The target was a carboxypeptidase-like regulatory domain-containing protein from Flavobacteriaceae.

Target sequence: MKNCKKTTLILLILIFQKSFGQENIITGKVVDNQLTELPMALIKCGSKIIDTTDFSGNFKFKLTPEIKKITIEFIGFDSETITISGNCNVIEVVMLESGIYDFVSLKTAERKRNRRRNKLLPKLYAEAYQKKIFRNEKPCW

Starting minibinder sequence: NPEEEREEYIYTAQVGLFAIIALLEKANADDPEVREILAEAREVYDEALKSRDPEMEKKAIKVIRKGRRALRQ

Structure prediction before any mutation:
């Protein structure tokens, strides 16, 4: 029993290594405003593409300390920017097709986009949950 | 940087066109509407690989939306 300190130290090192490696995966799902899966959407950190959605609209990447925020992009849709939090490792997103904002300022277009988001998204997230498309009733992000 | 932003938009259009072509190819190709949209998407994709025309983004969005509507029917 005089070597218990060595055994305890080795065990703590092994436990420490396993714990860090198992908690760093972000998963998610992207659908459009019809709640149809949105495949090949780009998952970006800054300008770097870190993943794309598969044919079921699913994505998955390893979280690193450098990844604080992601942007989800698909042509013809309003981009979604998500700040990564420690409580939110399943990211479920509804993306809205971009509106037509010809002949208005950028500030006016942004205001109209935000108003449309506030009007449409709560219902779409609730519907996605009701239909079992999403696991959560509200995005954790 | 406007030039980097333009290159990013062109790349996004190419990715979106590639995606819709792949989806339409997996759909039942016996549907004449699907075949016609697929042909249009392939033409727009080939053009997107060669062109930096601002109109290309609008063409891409238009055919992608057509394709997604057809896949939902």
């Amino acid at each position: 029993m005089k070597n218990c300190k060595k055994t305890t130290l080795i065990l703590l090192i092994l436990i420490f290594q396993k714990s860090f490696g198992q908690e760093n995966i972000i998963t998610g799902k992207v659908v459009d405003n019809q709640l149809t899966e949105l495949p090949m959407a780009l998952i970006k950190c800054g300008s770097k593409i870190i993943d794309t959605t598969d044919f079921s609209g699913n994505f998955k990447f390893k979280l690193t300390p450098e990844i604080k925020k992601i942007t989800i992009e698909f042509i013809g849709f309003d981009s979604e920017t998500i700040t990564i939090s420690g409580n939110c490792n399943v990211i479920e997103v509804v993306m809205l097709e971009s509106g037509i904002y010809d002949f208005v300022s950028l500030k006016t277009a942004e205001r109209k986009r935000n108003r449309r988001r506030n009007k449409l998204l709560p219902k779409l997230y609730a519907e996605a949950y009701q239909k079992k498309i999403f696991r959560n009733e509200k995005p954790c992000w | 940087n406007p030039e980097e932003e333009r290159e990013e938009y062109i790349y996004t259009a190419q990715v979106g066109l590639f995606a819709i072509i792949a989806l339409l190819e997996k759909a039942n190709a016996d549907d004449p509407e699907v075949r016609e949209i697929l042909a249009e998407a392939r033409e727009v994709y080939d053009e997107a690989l060669k062109s930096r025309d601002p109109e290309m983004e609008k063409k891409a969005i238009k055919v992608i939306r057509k394709g997604r509507r057809a896949l939902r029917q």

All structures described here, and every gain, loss or lack of change in binding, were computed rather than measured.

## Round 1: I61F/R68H

The double mutant I61F/R68H was a far poorer predicted binder than the starting design. Both positions lay on binder helix 3, where I61 had packed against the target's I75 and G76, while R68 had formed a salt bridge with target D32 and a hydrogen bond to the backbone of target E37. The variant could not be placed reliably on the target. Phenylalanine may have been too bulky, or histidine too short and weakly charged, but their effects could not be separated.

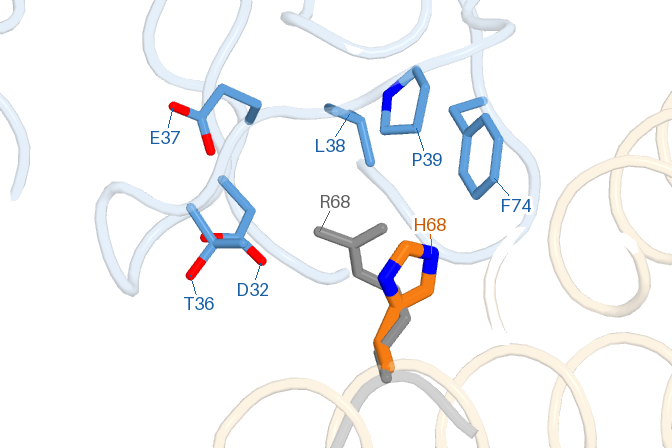
R68H near target D32, E37 and L38, with the variant overlaid on the earlier pose, the old side chain in gray, the new one in orange and target residues in blue. Dashes in these pictures mark polar contacts in a single prediction; the description keeps to bonds found in a majority of the models.

## Round 2: R65H

R65H was predicted to weaken binding sharply. From helix 3, the arginine had donated hydrogen bonds to the target backbone at G76 and S98 and paired with the charge of target E97. Histidine, shorter and mostly neutral, probably could not span these partners, and the modelled binding mode became uncertain.

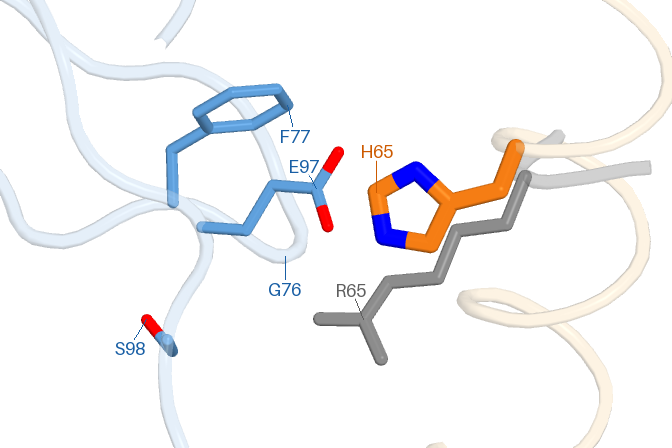
R65H beside target G76, E97 and S98.

## Round 3: G16A

Predicted binding was reduced by G16A, on helix 1. The glycine had only grazed the target's F74 and I75, and no dependable complex emerged with alanine. Although alanine generally suits helices, its methyl group may have crowded a spot where the helix passed close to the target.

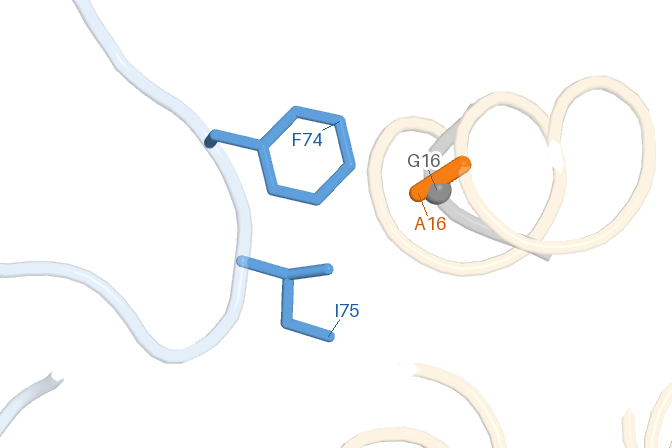
G16A next to target F74 and I75.

## Round 4: A60G

With A60G, the design became a much poorer predicted binder. The alanine, on helix 3, had made only marginal contact with target I75, too little to explain the effect or the variant's uncertain placement. Glycine's flexibility may have destabilized the helix that presented R65 and R68.

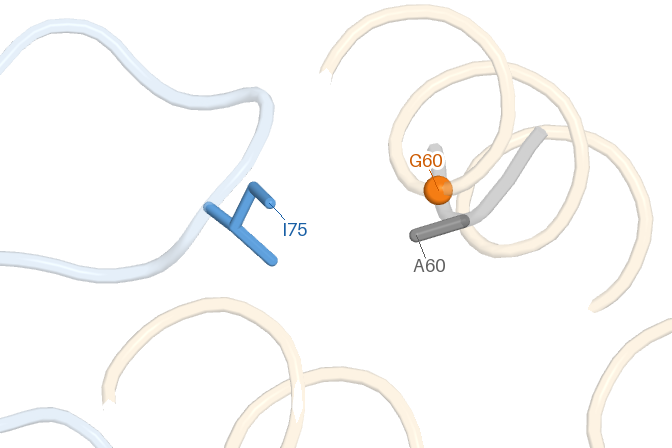
A60G near target I75.

## Round 5: R68E

R68E greatly reduced predicted binding. It put a negative charge where arginine had engaged the target's D32 and the backbone of E37, and the binder's position could no longer be assigned with confidence. Glutamate would be expected to repel the aspartate and could not donate a hydrogen bond to a backbone carbonyl.

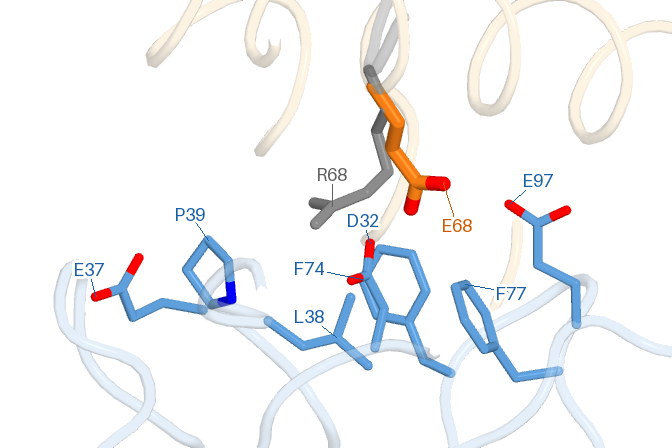
R68E overlaid on the earlier pose, near target D32, E37 and E97.

## Round 6: I64V

I64V was predicted to strengthen binding. Isoleucine at this helix 3 position had scarcely reached the target's F74 and I75, whereas the smaller valine packed against both. Binder A19, on helix 1, also gained contact with F74. Removing a methyl group apparently let the helices settle closer around this hydrophobic loop. The mutation was retained, giving a new best design so far.

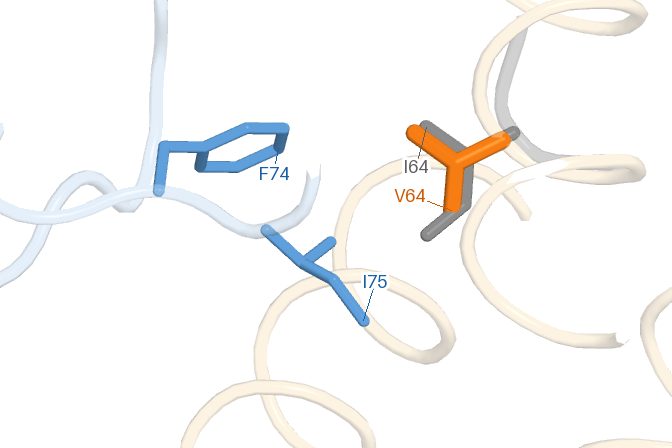
I64V beside target F74 and I75.

## Round 7: A22R/K59E

Relative to the I64V design, A22R/K59E was a much poorer predicted binder. Neither A22 on helix 1 nor K59 on helix 3 had touched the target consistently, and the variant yielded no reliable complex, so the contacts offered no explanation. Either change in charge, or both, could have been responsible.

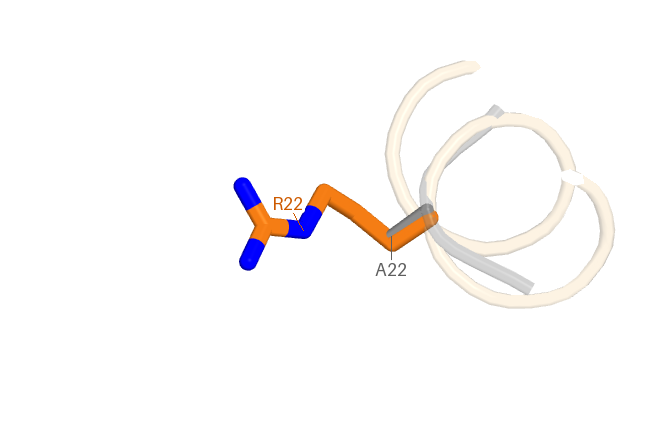
A22R overlaid on the earlier pose, with no target residue close enough to be drawn.

## Round 8: V64S

Predicted binding fell steeply with V64S. Serine removed the branched nonpolar group that had rested on target F74 and I75, and the binding mode became ill-defined. Together with round 6, this suggested a narrow preference at position 64: valine fitted, isoleucine was somewhat large, and serine was too small or too polar.

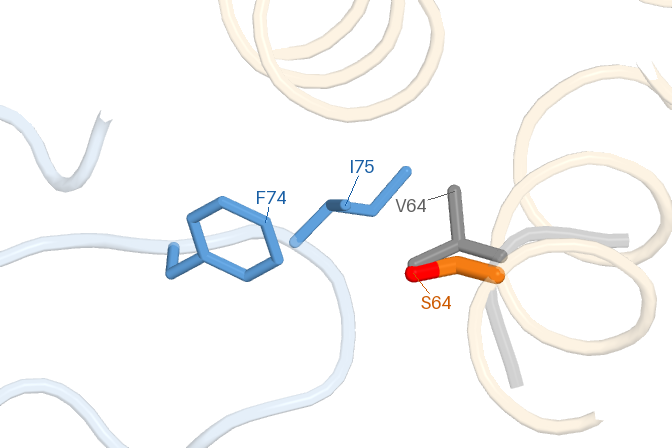
V64S facing target F74 and I75.

## Round 9: R68T

R68T was predicted to weaken binding severely. In the best design so far, R68 lay against target L38 in addition to bonding with D32 and the E37 backbone. The threonine variant had no well-defined placement. Since threonine is neutral, charge repulsion was evidently not needed for a large loss, and the absence of arginine's reach and positive charge probably sufficed.

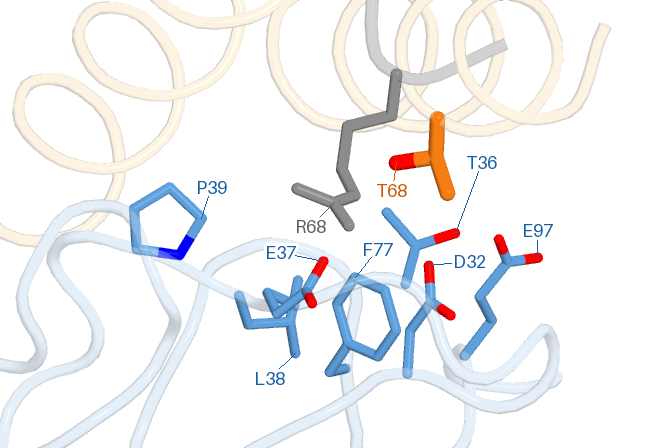
R68T near target D32, E37 and L38.

## Round 10: R68E

Introduced this time alongside V64, R68E again gave a far poorer predicted binder. Arginine's contacts with target D32, E37 and L38 gave way to an uncertain complex. The closer packing at position 64 apparently could not offset an acidic side chain facing an acidic loop.

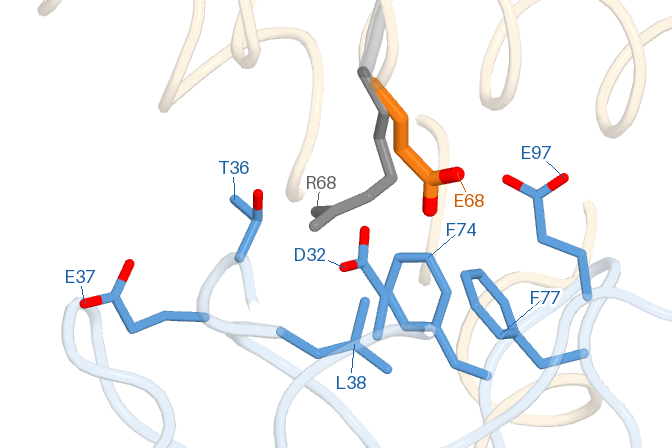
R68E overlaid on the earlier pose, beside target D32, E37 and L38.

## Round 11: R65K

R65K reduced predicted binding, though less drastically than histidine had in the starting design. Lysine kept the positive charge but lost the hydrogen bonds to the target backbone at G76 and S98, and merely brushed target E97. Both substitutions pointed to a need for arginine's guanidinium group, which can donate hydrogen bonds in several directions at the end of a long side chain.

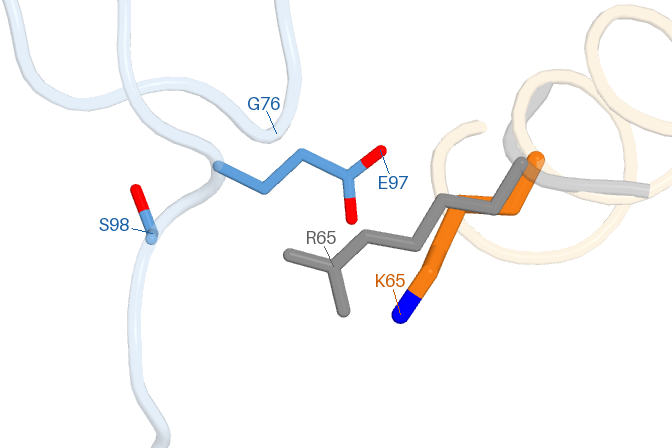
R65K near target G76, E97 and S98.

## Round 12: R68K/R72N

The pair R68K/R72N was predicted to weaken binding greatly. One helical turn beyond R68, binder R72 had also formed a salt bridge with target D32, while packing on Q34 and hydrogen bonding to T36. The mutations thus replaced both arginines at this aspartate, and no trustworthy pose was obtained. This round could not apportion the loss between them.

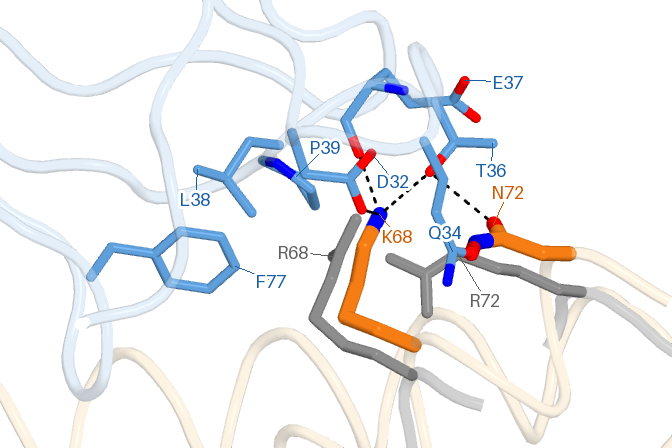
R68K/R72N beside target D32, Q34, T36 and E37.

## Round 13: E57Y

Predicted binding was essentially unchanged by E57Y. On helix 3, tyrosine packed against target I75, which the glutamate had only skimmed. Meanwhile, binder V15 lost contact with target L42, and binder K26 with target F55. The local gain may have been cancelled by these losses along helix 1, and the mutation was not kept.

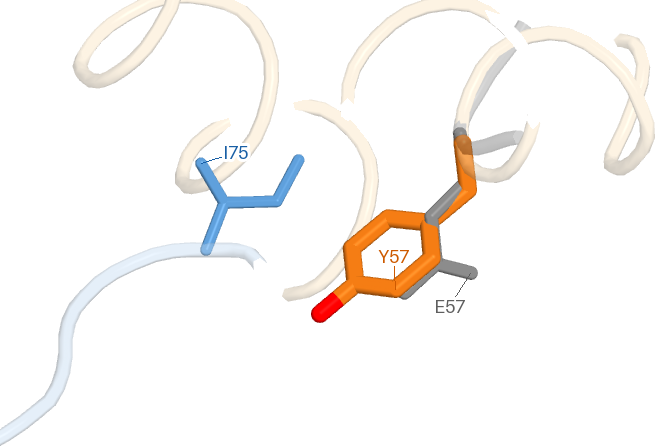
E57Y next to target I75.

## Round 14: R68K

R68K on its own made a far poorer predicted binder. Despite the conserved charge, the variant could not be positioned reliably, and this mutation alone was enough for a large loss like that in round 12. As with threonine and glutamate, the likely deficit was the guanidinium group, which had linked target D32 to the E37 backbone while the side chain lay along L38.

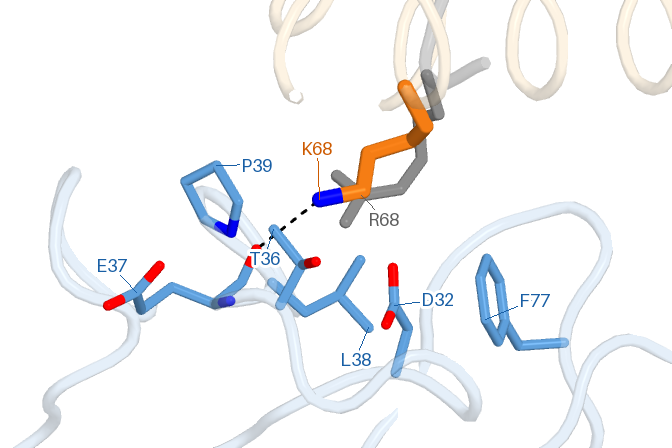
R68K near target D32, E37 and L38.

## Round 15: T12K/A22L

Predicted binding was improved by T12K/A22L, both on helix 1. Lysine packed on target I75 as threonine had, presumably through its aliphatic stem. Leucine came into light contact with target M40 and F55, which alanine had not steadily reached, although binder V15 lost its packing on target L42. Extra nonpolar coverage may have helped, but neither mutation was tested alone. Both were carried forward with I64V.

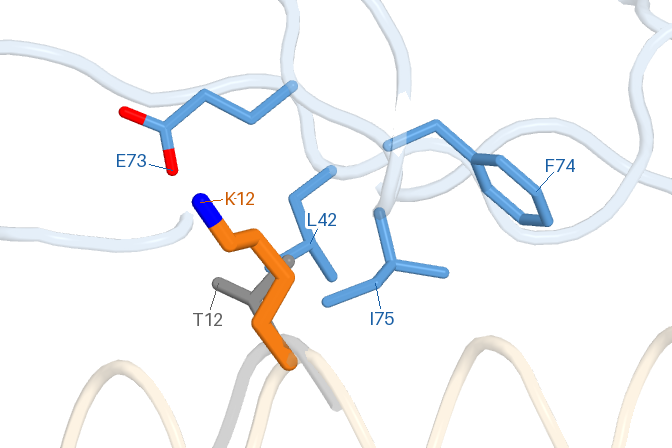
T12K near target L42, E73, F74 and I75.

## Round 16: F18L

F18L left predicted binding about the same. Phenylalanine and leucine at this helix 1 position both packed on target M40, suggesting that the contact needed a nonpolar surface but not an aromatic ring. The best design so far kept F18.

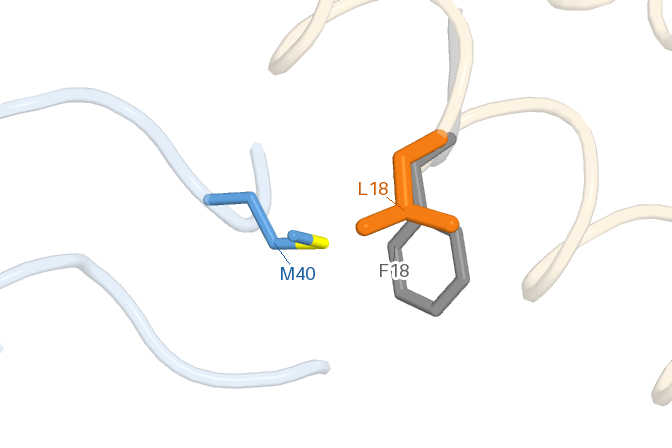
F18L beside target M40.

## Round 17: Y9L

The Y9L variant was a better predicted binder, and the mutation was adopted. Neither tyrosine nor leucine at this helix 1 position made a persistent contact with the target, and binder R68 ceased to pack on target L38, so the contacts did not account for the gain. Leucine's high helix propensity may have contributed.

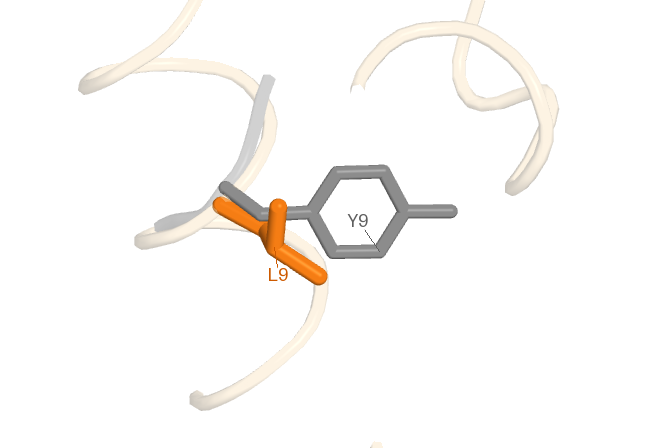
Y9L, with no target residue close enough to be drawn.

## Round 18: A13I

A13I was predicted to strengthen binding and was also retained. Isoleucine, like alanine, touched target I75 only lightly, and the new contacts arose elsewhere. Binder E4 and E8 formed hydrogen bonds to target S47, and binder R65 packed against target E97. The larger side chain may have adjusted how helix 1 sat in the complex.

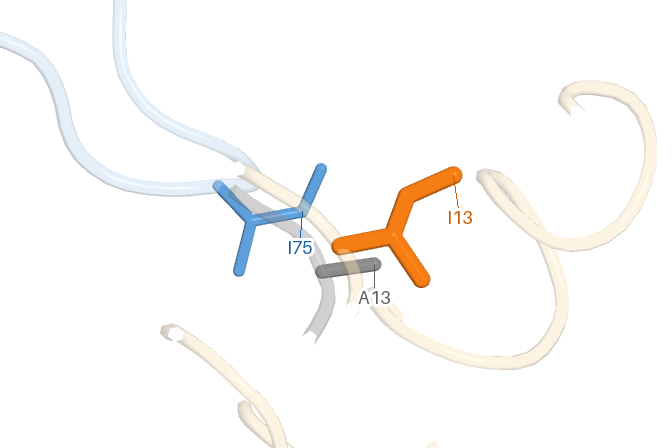
A13I near target I75.

## The final design

The best design overall carried Y9L/T12K/A13I/A22L/I64V. It was a far better predicted binder than the starting design, and its interface was modelled with confidence.

Final sequence: NPEEEREELIYKIQVGLFAIILLLEKANADDPEVREILAEAREVYDEALKSRDPEMEKKAIKVVRKGRRALRQ

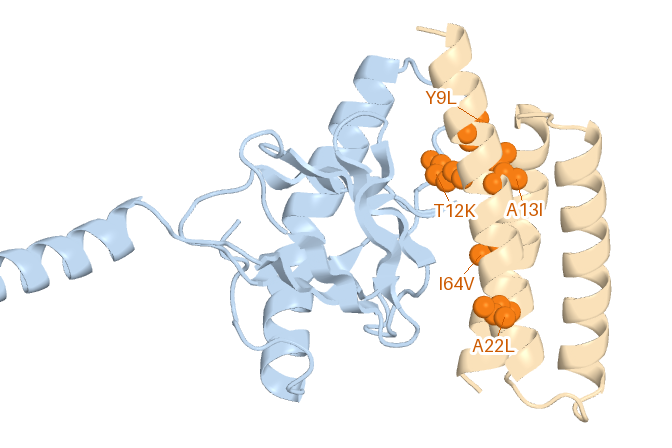
The whole final complex, with the target in pale blue, the binder in pale orange and the side chains that differ from the start as orange spheres.

## What the predictions favored

The predictions favored arginines on binder helix 3 against the target's acidic loops: R65 at E97 and the G76 and S98 backbone, R68 at D32 and the E37 backbone, and R72 at D32 and Q34. Even lysine was an inadequate substitute at positions 65 and 68, while R72 was never changed alone.

The target's F74–G76 loop called for close nonpolar packing, supplied by binder A19, I61 and V64 and probably the stems of K12 and E57. Valine was the best residue tried at position 64. Along helix 1, Y11, V15, F18, A19, L22, L23 and K26 covered the target surface formed by P39, M40, L42, I49 and F55, with leucine serving as well as phenylalanine at position 18. At the polar edge, binder E8 paired with target K44 and joined E4 in bonding to target S47. Leucine at binder position 9 and isoleucine at 13 were also preferred, apparently for indirect reasons.

The changes to avoid, according to the predictions, were replacing R65 or R68, putting a small polar residue at position 64, enlarging G16 and introducing glycine at position 60.